Student: What are we starting from, and how does it sit on the target, a DUF1059 domain-containing protein from Hyphomicrobiales?

The target sequence is: MREEKRMYELDCAGVIPGCARVIRADTESEVFSRAVMQARRMGYDRLPAAMLDRFRENMTEVSERSIQAAG

The starting binder is: MSKLEKIVLKEAKKAAKIAEKMIKEGKSEREIRKALFEYLEAKFGSLEDKHELADAGYLFFKYMAELGFGKYMFNEN

Modelled complex:
């Protein structure tokens, strides 16, 4: 196995009200941080604890093979 | 300046030095971005307080942009 490309994905729909964006990145930290920034851009001054929990609970790990198959 | 702000700024300066090294080594933007967010997770990812964790991420973004590395923080794909 030459490459184990793991990516992380968060579908903002149902997590951040009014957001239809799908955030995809190489690390969980990047997805989480981008979700925080997205929510702040949409007017959340302090993110609810439940929303922060949803970021981690709804984040999925996807593989390079899975991404290609969906393409 | 809060205690968290001081800590995150200190770590952002360290992360900036890592990024500078990787740039000189010819690493790709993707490789550098990945390393910076792995650094963030290594330093702050175990914070138990979810609000403190979110604040650390926000401050890291802010400080890294102020240090001149905003393209690695705000590159939206």
């Amino acid at each position: 196995m030459r490459e184990e490309k793991r990516m992380y994905e968060l579908d903002c729909a149902g997590v951040i009200p009014g957001c239809a964006r799908v955030i995809r990145a190489d690390t969980e930290s990047e997805v989480f941080s981008r979700a925080v920034m997205q929510a702040r851009r949409m007017g959340y001054d302090r993110l609810p604890a439940a929303m922060l929990d949803r970021f981690r609970e709804n984040m999925t790990e996807v593989s390079e093979r899975s991404i290609q198959a969906a393409g | 300046m809060s205690k968290l702000e001081k800590i995150v700024l200190k770590e952002a300066k360290k992360a900036a030095k890592i990024a500078e090294k990787m740039i000189k080594e010819g690493k790709s933007e993707r490789e550098i971005r990945k390393a910076l967010f792995e650094y963030l997770e290594a330093k702050f990812g175990s914070l138990e307080d979810k609000h403190e964790l979110a604040d650390a991420g926000y401050l890291f973004f802010k400080y890294m942009a102020e240090l001149g590395f905003g393209k690695y923080m705000f590159n939206e794909n």

Tutor: It is a 77-residue minibinder, and the model cannot place it on the target with any confidence. However plausible they sound, all the structures and binding effects here are computed, not measured. Each variant is compared with the reference, the best design so far, which is initially this one.

Student: What does F61P, in the binder's helix 3, do?

Tutor: It is predicted to bind far better and becomes the reference. With phenylalanine there is no reliable binding pose; with proline there is one, and P61 rests against target M37. Perhaps removing the large ring lets the helix approach, or proline reshapes the backbone, but the contacts cannot separate these ideas.

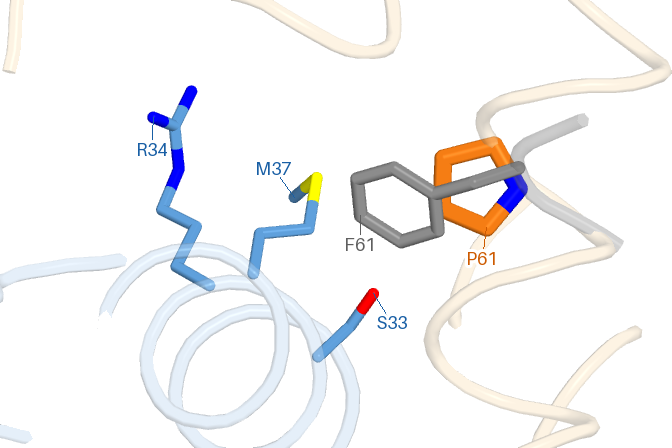
F61P is shown with the old side chain gray, the new one orange, and target S33, R34 and M37 blue. Here and below, any dashes link polar atoms that lie close in one sampled model; some don't hold up in repeat predictions, and the text doesn't count them.

Student: With P61 in place, what about M73Q in helix 4?

Tutor: The prediction hardly moves, so the reference stays. Methionine only grazes target R34, and glutamine finds no lasting partner. Some packing elsewhere also goes, including binder P61 against target M37, which suggests that this contact alone does not explain the proline's benefit.

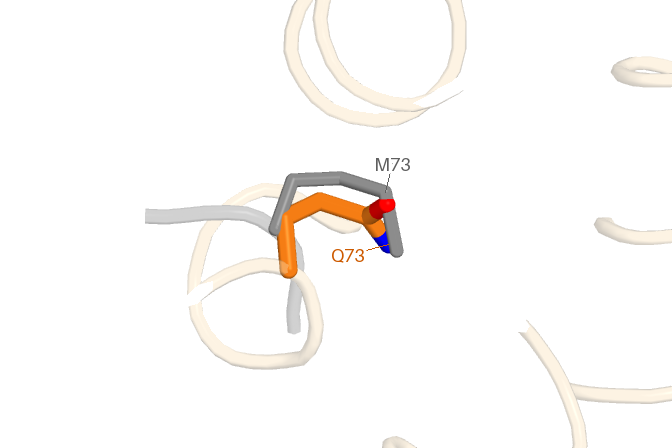
M73Q is shown with no target residue near enough to draw.

Student: And A54I, in helix 3?

Tutor: That is strongly disfavored by the calculation. Alanine tucks its methyl group against target V36 and L52, whereas the isoleucine variant has no dependable pose. The patch is hydrophobic, but it probably lacks room for a branched side chain.

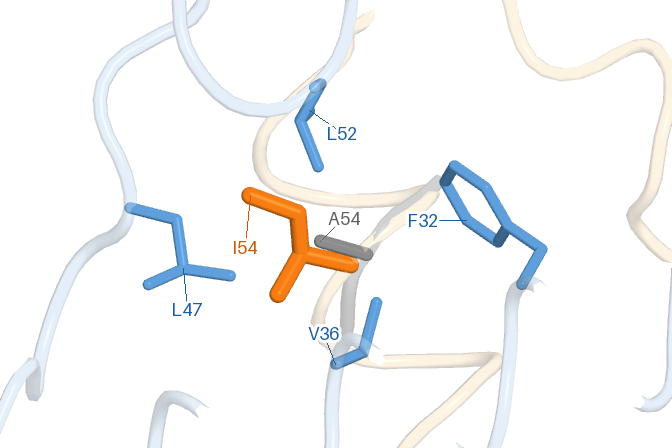
A54I is shown beside target F32, V36, L47 and L52.

Student: How does F74W in helix 4 fare?

Tutor: It is predicted to bind about equally well and is not kept. Either ring lies against target M37, and the larger one picks up no further partner.

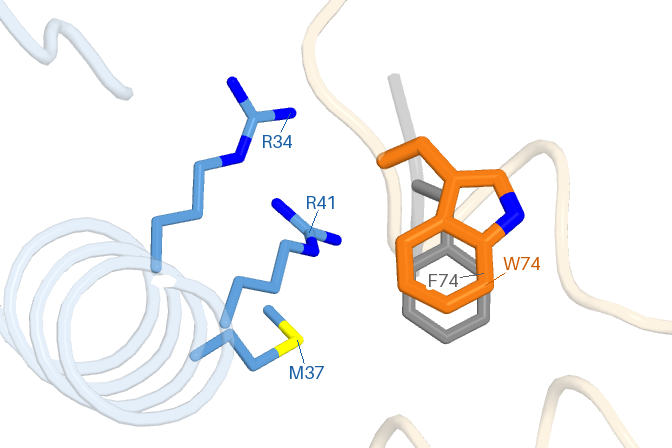
F74W appears with target R34, M37 and R41.

Student: What happens with R30W, in helix 2?

Tutor: The predicted effect is large and negative. Arginine forms salt bridges with target D26 and E64, despite the like charge of target K5 nearby. With tryptophan, the model no longer settles on a pose. Losing the charge pairing is a likely cause, and the ring's bulk may add to it.

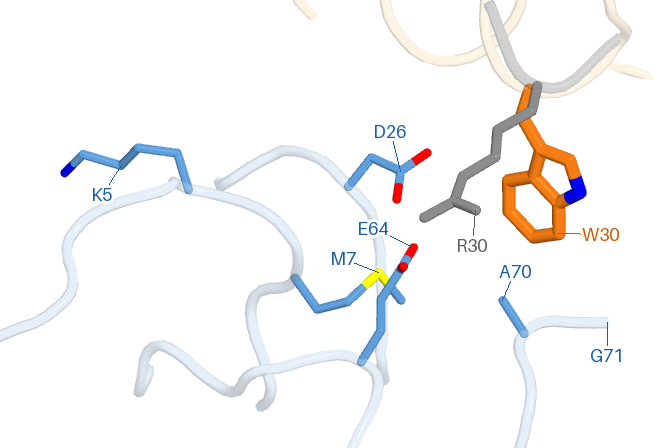
R30W is shown among target residues including K5, M7, D26 and E64.

Student: What about L53G in helix 3?

Tutor: This variant is predicted to bind more weakly. Leucine presses against target F32, which glycine scarcely reaches. That presumably costs hydrophobic packing, and glycine may also loosen the helix.

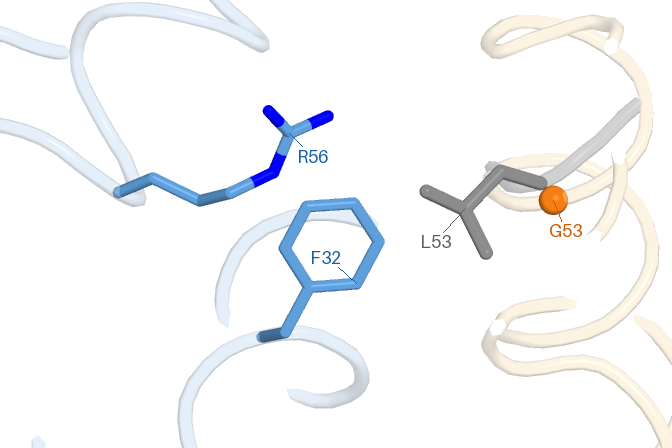
L53G is drawn with target F32 and R56.

Student: And the charge reversal K34E, in helix 2?

Tutor: It is less likely to bind, by the model. Lysine lies along target D26 and T27. Glutamate trades that packing for a salt bridge with target K5, while binder F37 loses touch with target S33. The new bridge apparently does not repay those losses, and an acid may be unwelcome near target D26.

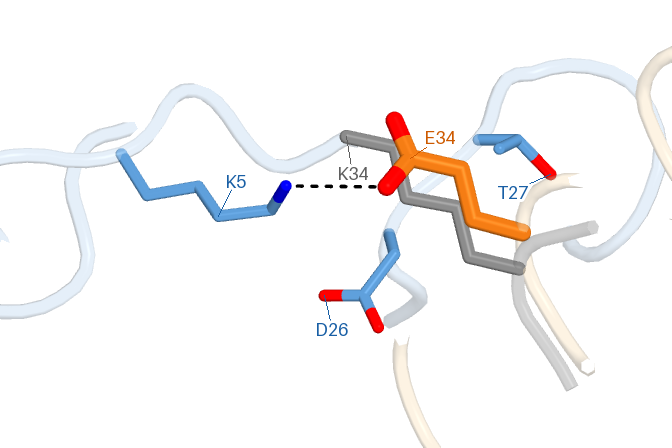
K34E is shown near target K5, D26 and T27.

Student: Back in helix 4, what does F74Y do?

Tutor: It is favored by the calculation and joins P61 in the reference. Tyrosine keeps phenylalanine's packing against target M37 and adds a backbone hydrogen bond to target R34. Since that bond involves the backbone, the gain may reflect a small shift in how this segment sits.

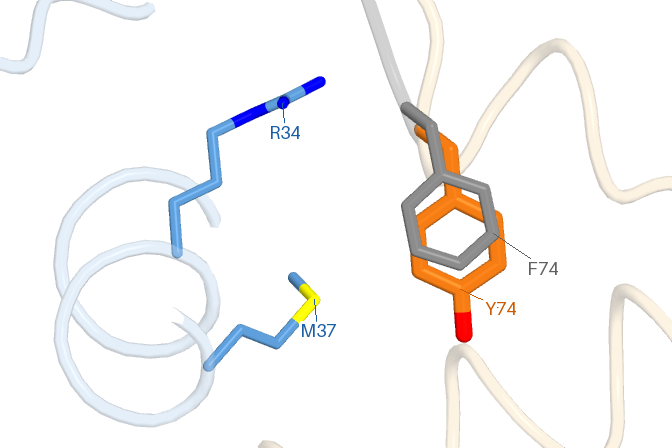
F74Y appears beside target R34 and M37.

Student: What if that position then changes again, with Y74I?

Tutor: Predicted binding is essentially unchanged, and tyrosine stays. Isoleucine holds neither the packing on target M37 nor the bond to target R34, but binder N75 now touches and hydrogen-bonds to target E30. That may compensate, so an aromatic ring does not seem essential here.

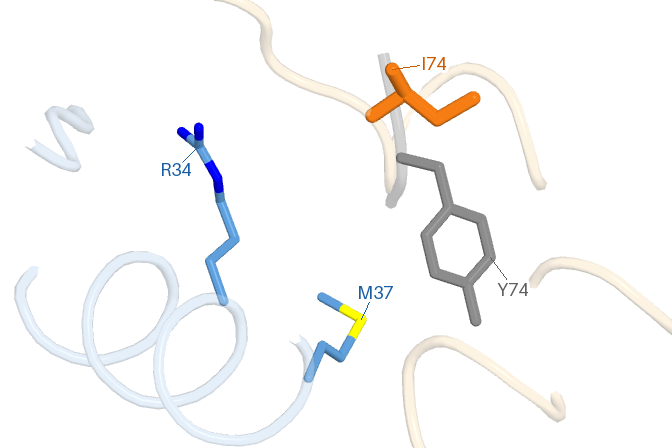
Y74I is drawn with target R34 and M37.

Student: How about Y58I, in helix 3?

Tutor: It is predicted to bind worse. Tyrosine spans target M37 and R40, while isoleucine contacts target V36 and M37. Binder H51 also loses its hydrogen bond to the backbone of target L47. The longer reach of the ring, out to the arginine, seems useful.

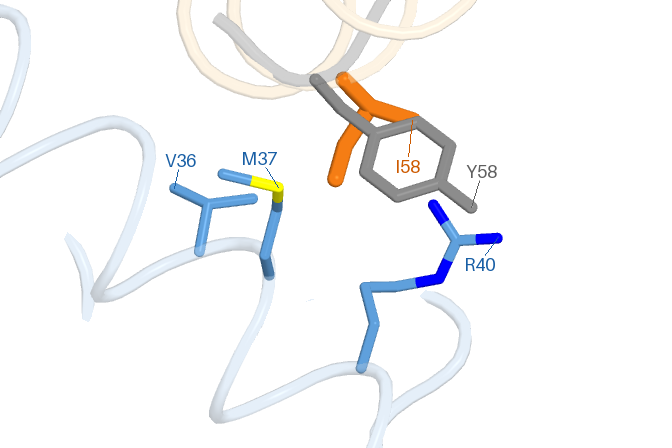
Y58I is shown with target V36, M37 and R40.

Student: What does E76I do in the binder's terminal loop?

Tutor: Its predicted effect is negative. Glutamate's salt bridge with target R21 gives way to isoleucine packing against target R34, and binder N75 loses its backbone hydrogen bond to that same R34. An acid appears better suited to this arginine-rich patch.

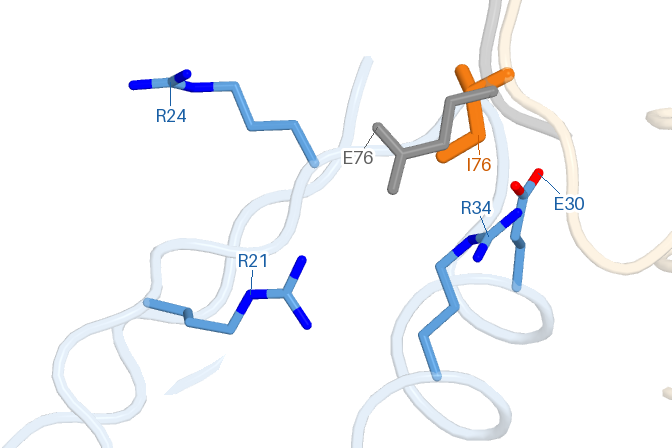
E76I appears among target R21, R24, E30 and R34.

Student: And A54F, in helix 3?

Tutor: By the model, it is far less likely to bind. Where alanine touches target V36 and L52, phenylalanine keeps V36, loses L52 and spreads over target A39, R40 and Y44 through L47. Meanwhile helix 2 shifts its contacts: binder K34 leaves target D26, and binder F37 leaves target S29. As with isoleucine, bulk here seems to upset the overall fit, however much the new side chain touches.

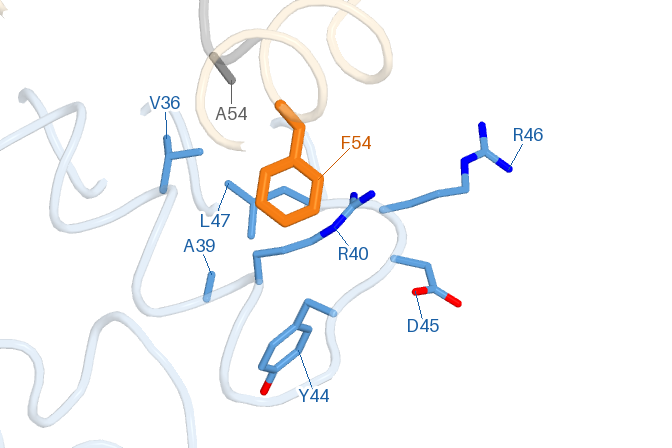
A54F is shown with target V36, A39, R40 and Y44 through L47.

Student: What about E41G, in helix 2?

Tutor: It is predicted to bind more tightly, so the reference now carries F61P/F74Y/E41G. Glutamate sits close to target E28, another negative charge, whereas glycine merely brushes target S29. With so little new contact, relief of repulsion is the likely explanation.

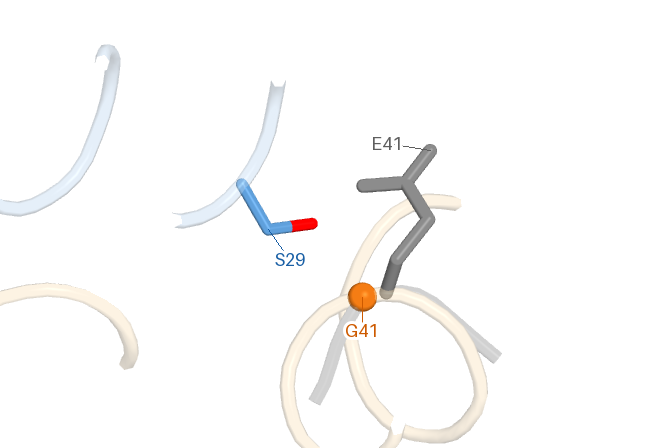
E41G is drawn beside target S29.

Student: How does H51Q in helix 3 compare?

Tutor: The calculation has no real preference, and histidine stays. Both side chains lie against target R46 and hydrogen-bond to the backbone of target L47. Glutamine's amide can evidently stand in for the imidazole, even though binder A54 loses contact with target V36.

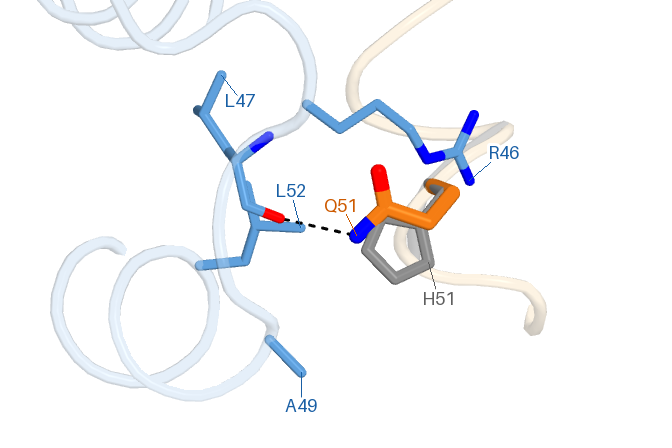
H51Q appears with target R46, L47, A49 and L52.

Student: What does Y58D do, further along that helix?

Tutor: The calculation disfavors it. Aspartate keeps contact with target R40 and forms a salt bridge to it, as binder D55 now does too, but tyrosine's packing on target M37 is gone. Isoleucine keeps only the methionine of that pair and aspartate only the arginine, so covering both may be what counts.

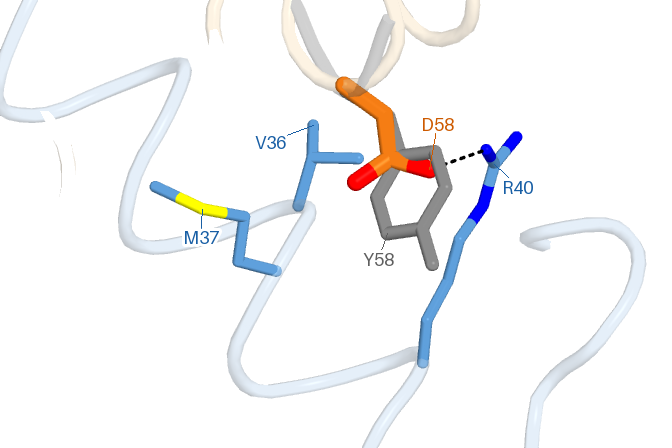
Y58D is shown beside target V36, M37 and R40.

Student: And F37Y, in helix 2?

Tutor: That variant is predicted to bind more weakly. Phenylalanine lies across target S29, E30 and S33, with a backbone hydrogen bond to S29. Tyrosine retains all but the S33 contact. Further off, binder M73 and N75 lose their backbone bonds to target R34, and binder E76 loses its bridge to target R21. Accommodating the hydroxyl may displace the binder's tail.

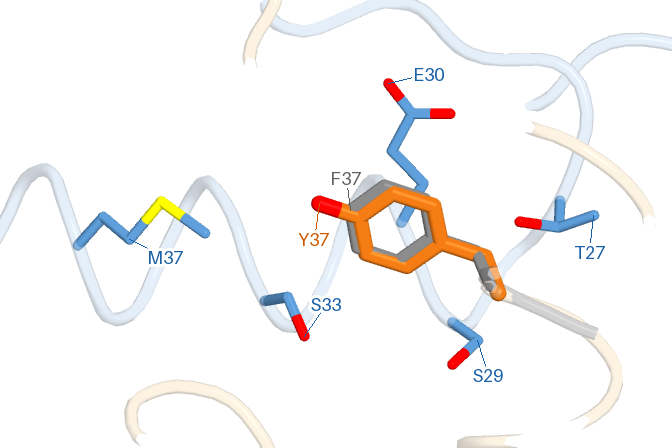
F37Y is drawn with target T27, S29, E30, S33 and M37.

Student: What happens with K50V in helix 3?

Tutor: The predicted effect is about neutral, so lysine remains. Its salt bridge with target D53 is exchanged for valine packing against target A49 and L52, with small rearrangements nearby. Hydrophobic contact seems to make up for the lost charge pair.

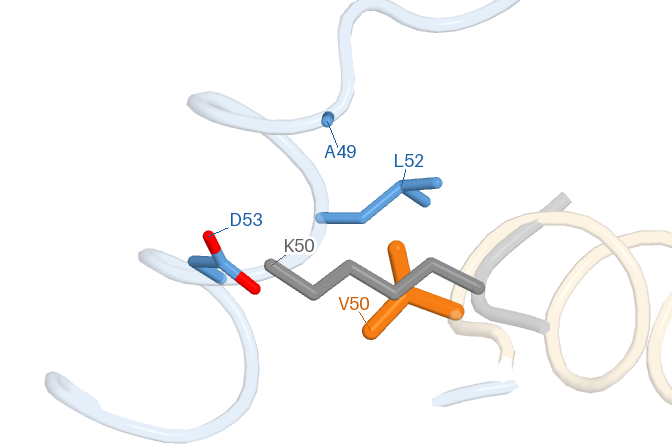
K50V appears near target A49, L52 and D53.

Student: How about R30K, in helix 2?

Tutor: It is predicted to bind worse. Lysine keeps the unfavorable closeness to target K5 but makes neither of arginine's salt bridges, to target D26 and E64. Other contacts go too, including the hydrogen bond from binder N77 to target D26. Positive charge alone seems insufficient; arginine's longer reach and broad guanidinium group probably let it engage both acids.

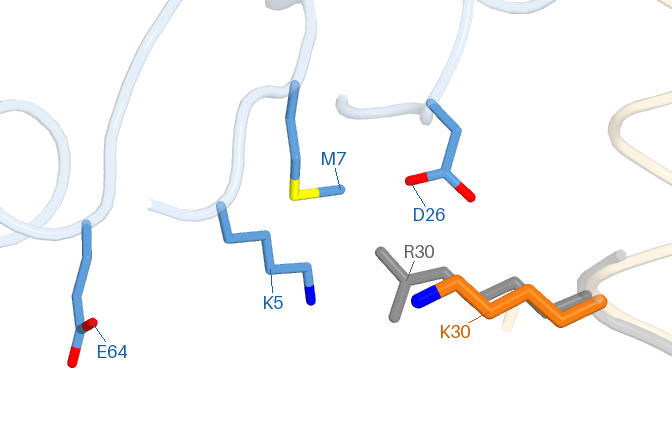
R30K is shown with target K5, M7, D26 and E64.

Student: And F37N, in the same helix?

Tutor: It is heavily disfavored by the calculation. Asparagine keeps the backbone bond to target S29, touches target T27 and E30, and adds a hydrogen bond to E30. However, the ring's packing on target S29 and S33 disappears, as do the links from binder M73 to target R34 and binder E76 to target R21. Both replacements at this position disturb the tail, suggesting that phenylalanine helps seat the whole binder.

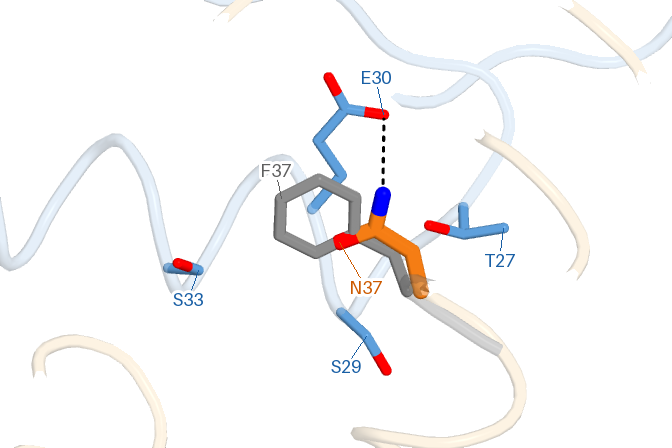
F37N is drawn beside target T27, S29, E30 and S33.

Student: Which design comes out best overall?

Tutor: The one carrying F61P/F74Y/E41G. It is predicted to bind far better than the start, with a confidently modelled interface.

Its sequence is: MSKLEKIVLKEAKKAAKIAEKMIKEGKSEREIRKALFEYLGAKFGSLEDKHELADAGYLFPKYMAELGFGKYMYNEN

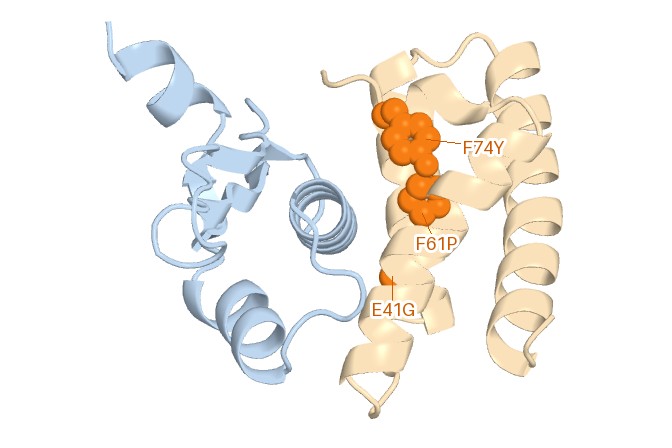
The whole final complex is shown with the target pale blue, the binder pale orange, and side chains that differ from the start as orange spheres.

Student: So what does this target want from a binder?

Tutor: The predictions favor an interface carried by binder helices 2 and 3, with help from the tail. On helix 2, they prefer arginine at 30 to bridge target D26 and E64, lysine over glutamate at 34, and phenylalanine at 37 across target S29, E30 and S33. At 41, near target E28, glycine is preferred to an acid.

On helix 3, they favor leucine at 53 against target F32, a small alanine at 54 against target V36 and L52, tyrosine at 58 spanning target M37 and R40, and proline over phenylalanine at 61. Toward the tail, tyrosine or isoleucine serves at 74, and glutamate at 76 pairs with target R21. Binder positions 50, 51 and 73 tolerate the replacements tried.

The changes to avoid most, by these predictions, are added bulk at 54, tryptophan at 30 and a small polar residue like asparagine at 37. A new salt bridge or hydrogen bond, as at 34, 37 or 58, is not favored when it comes at the cost of the existing packing.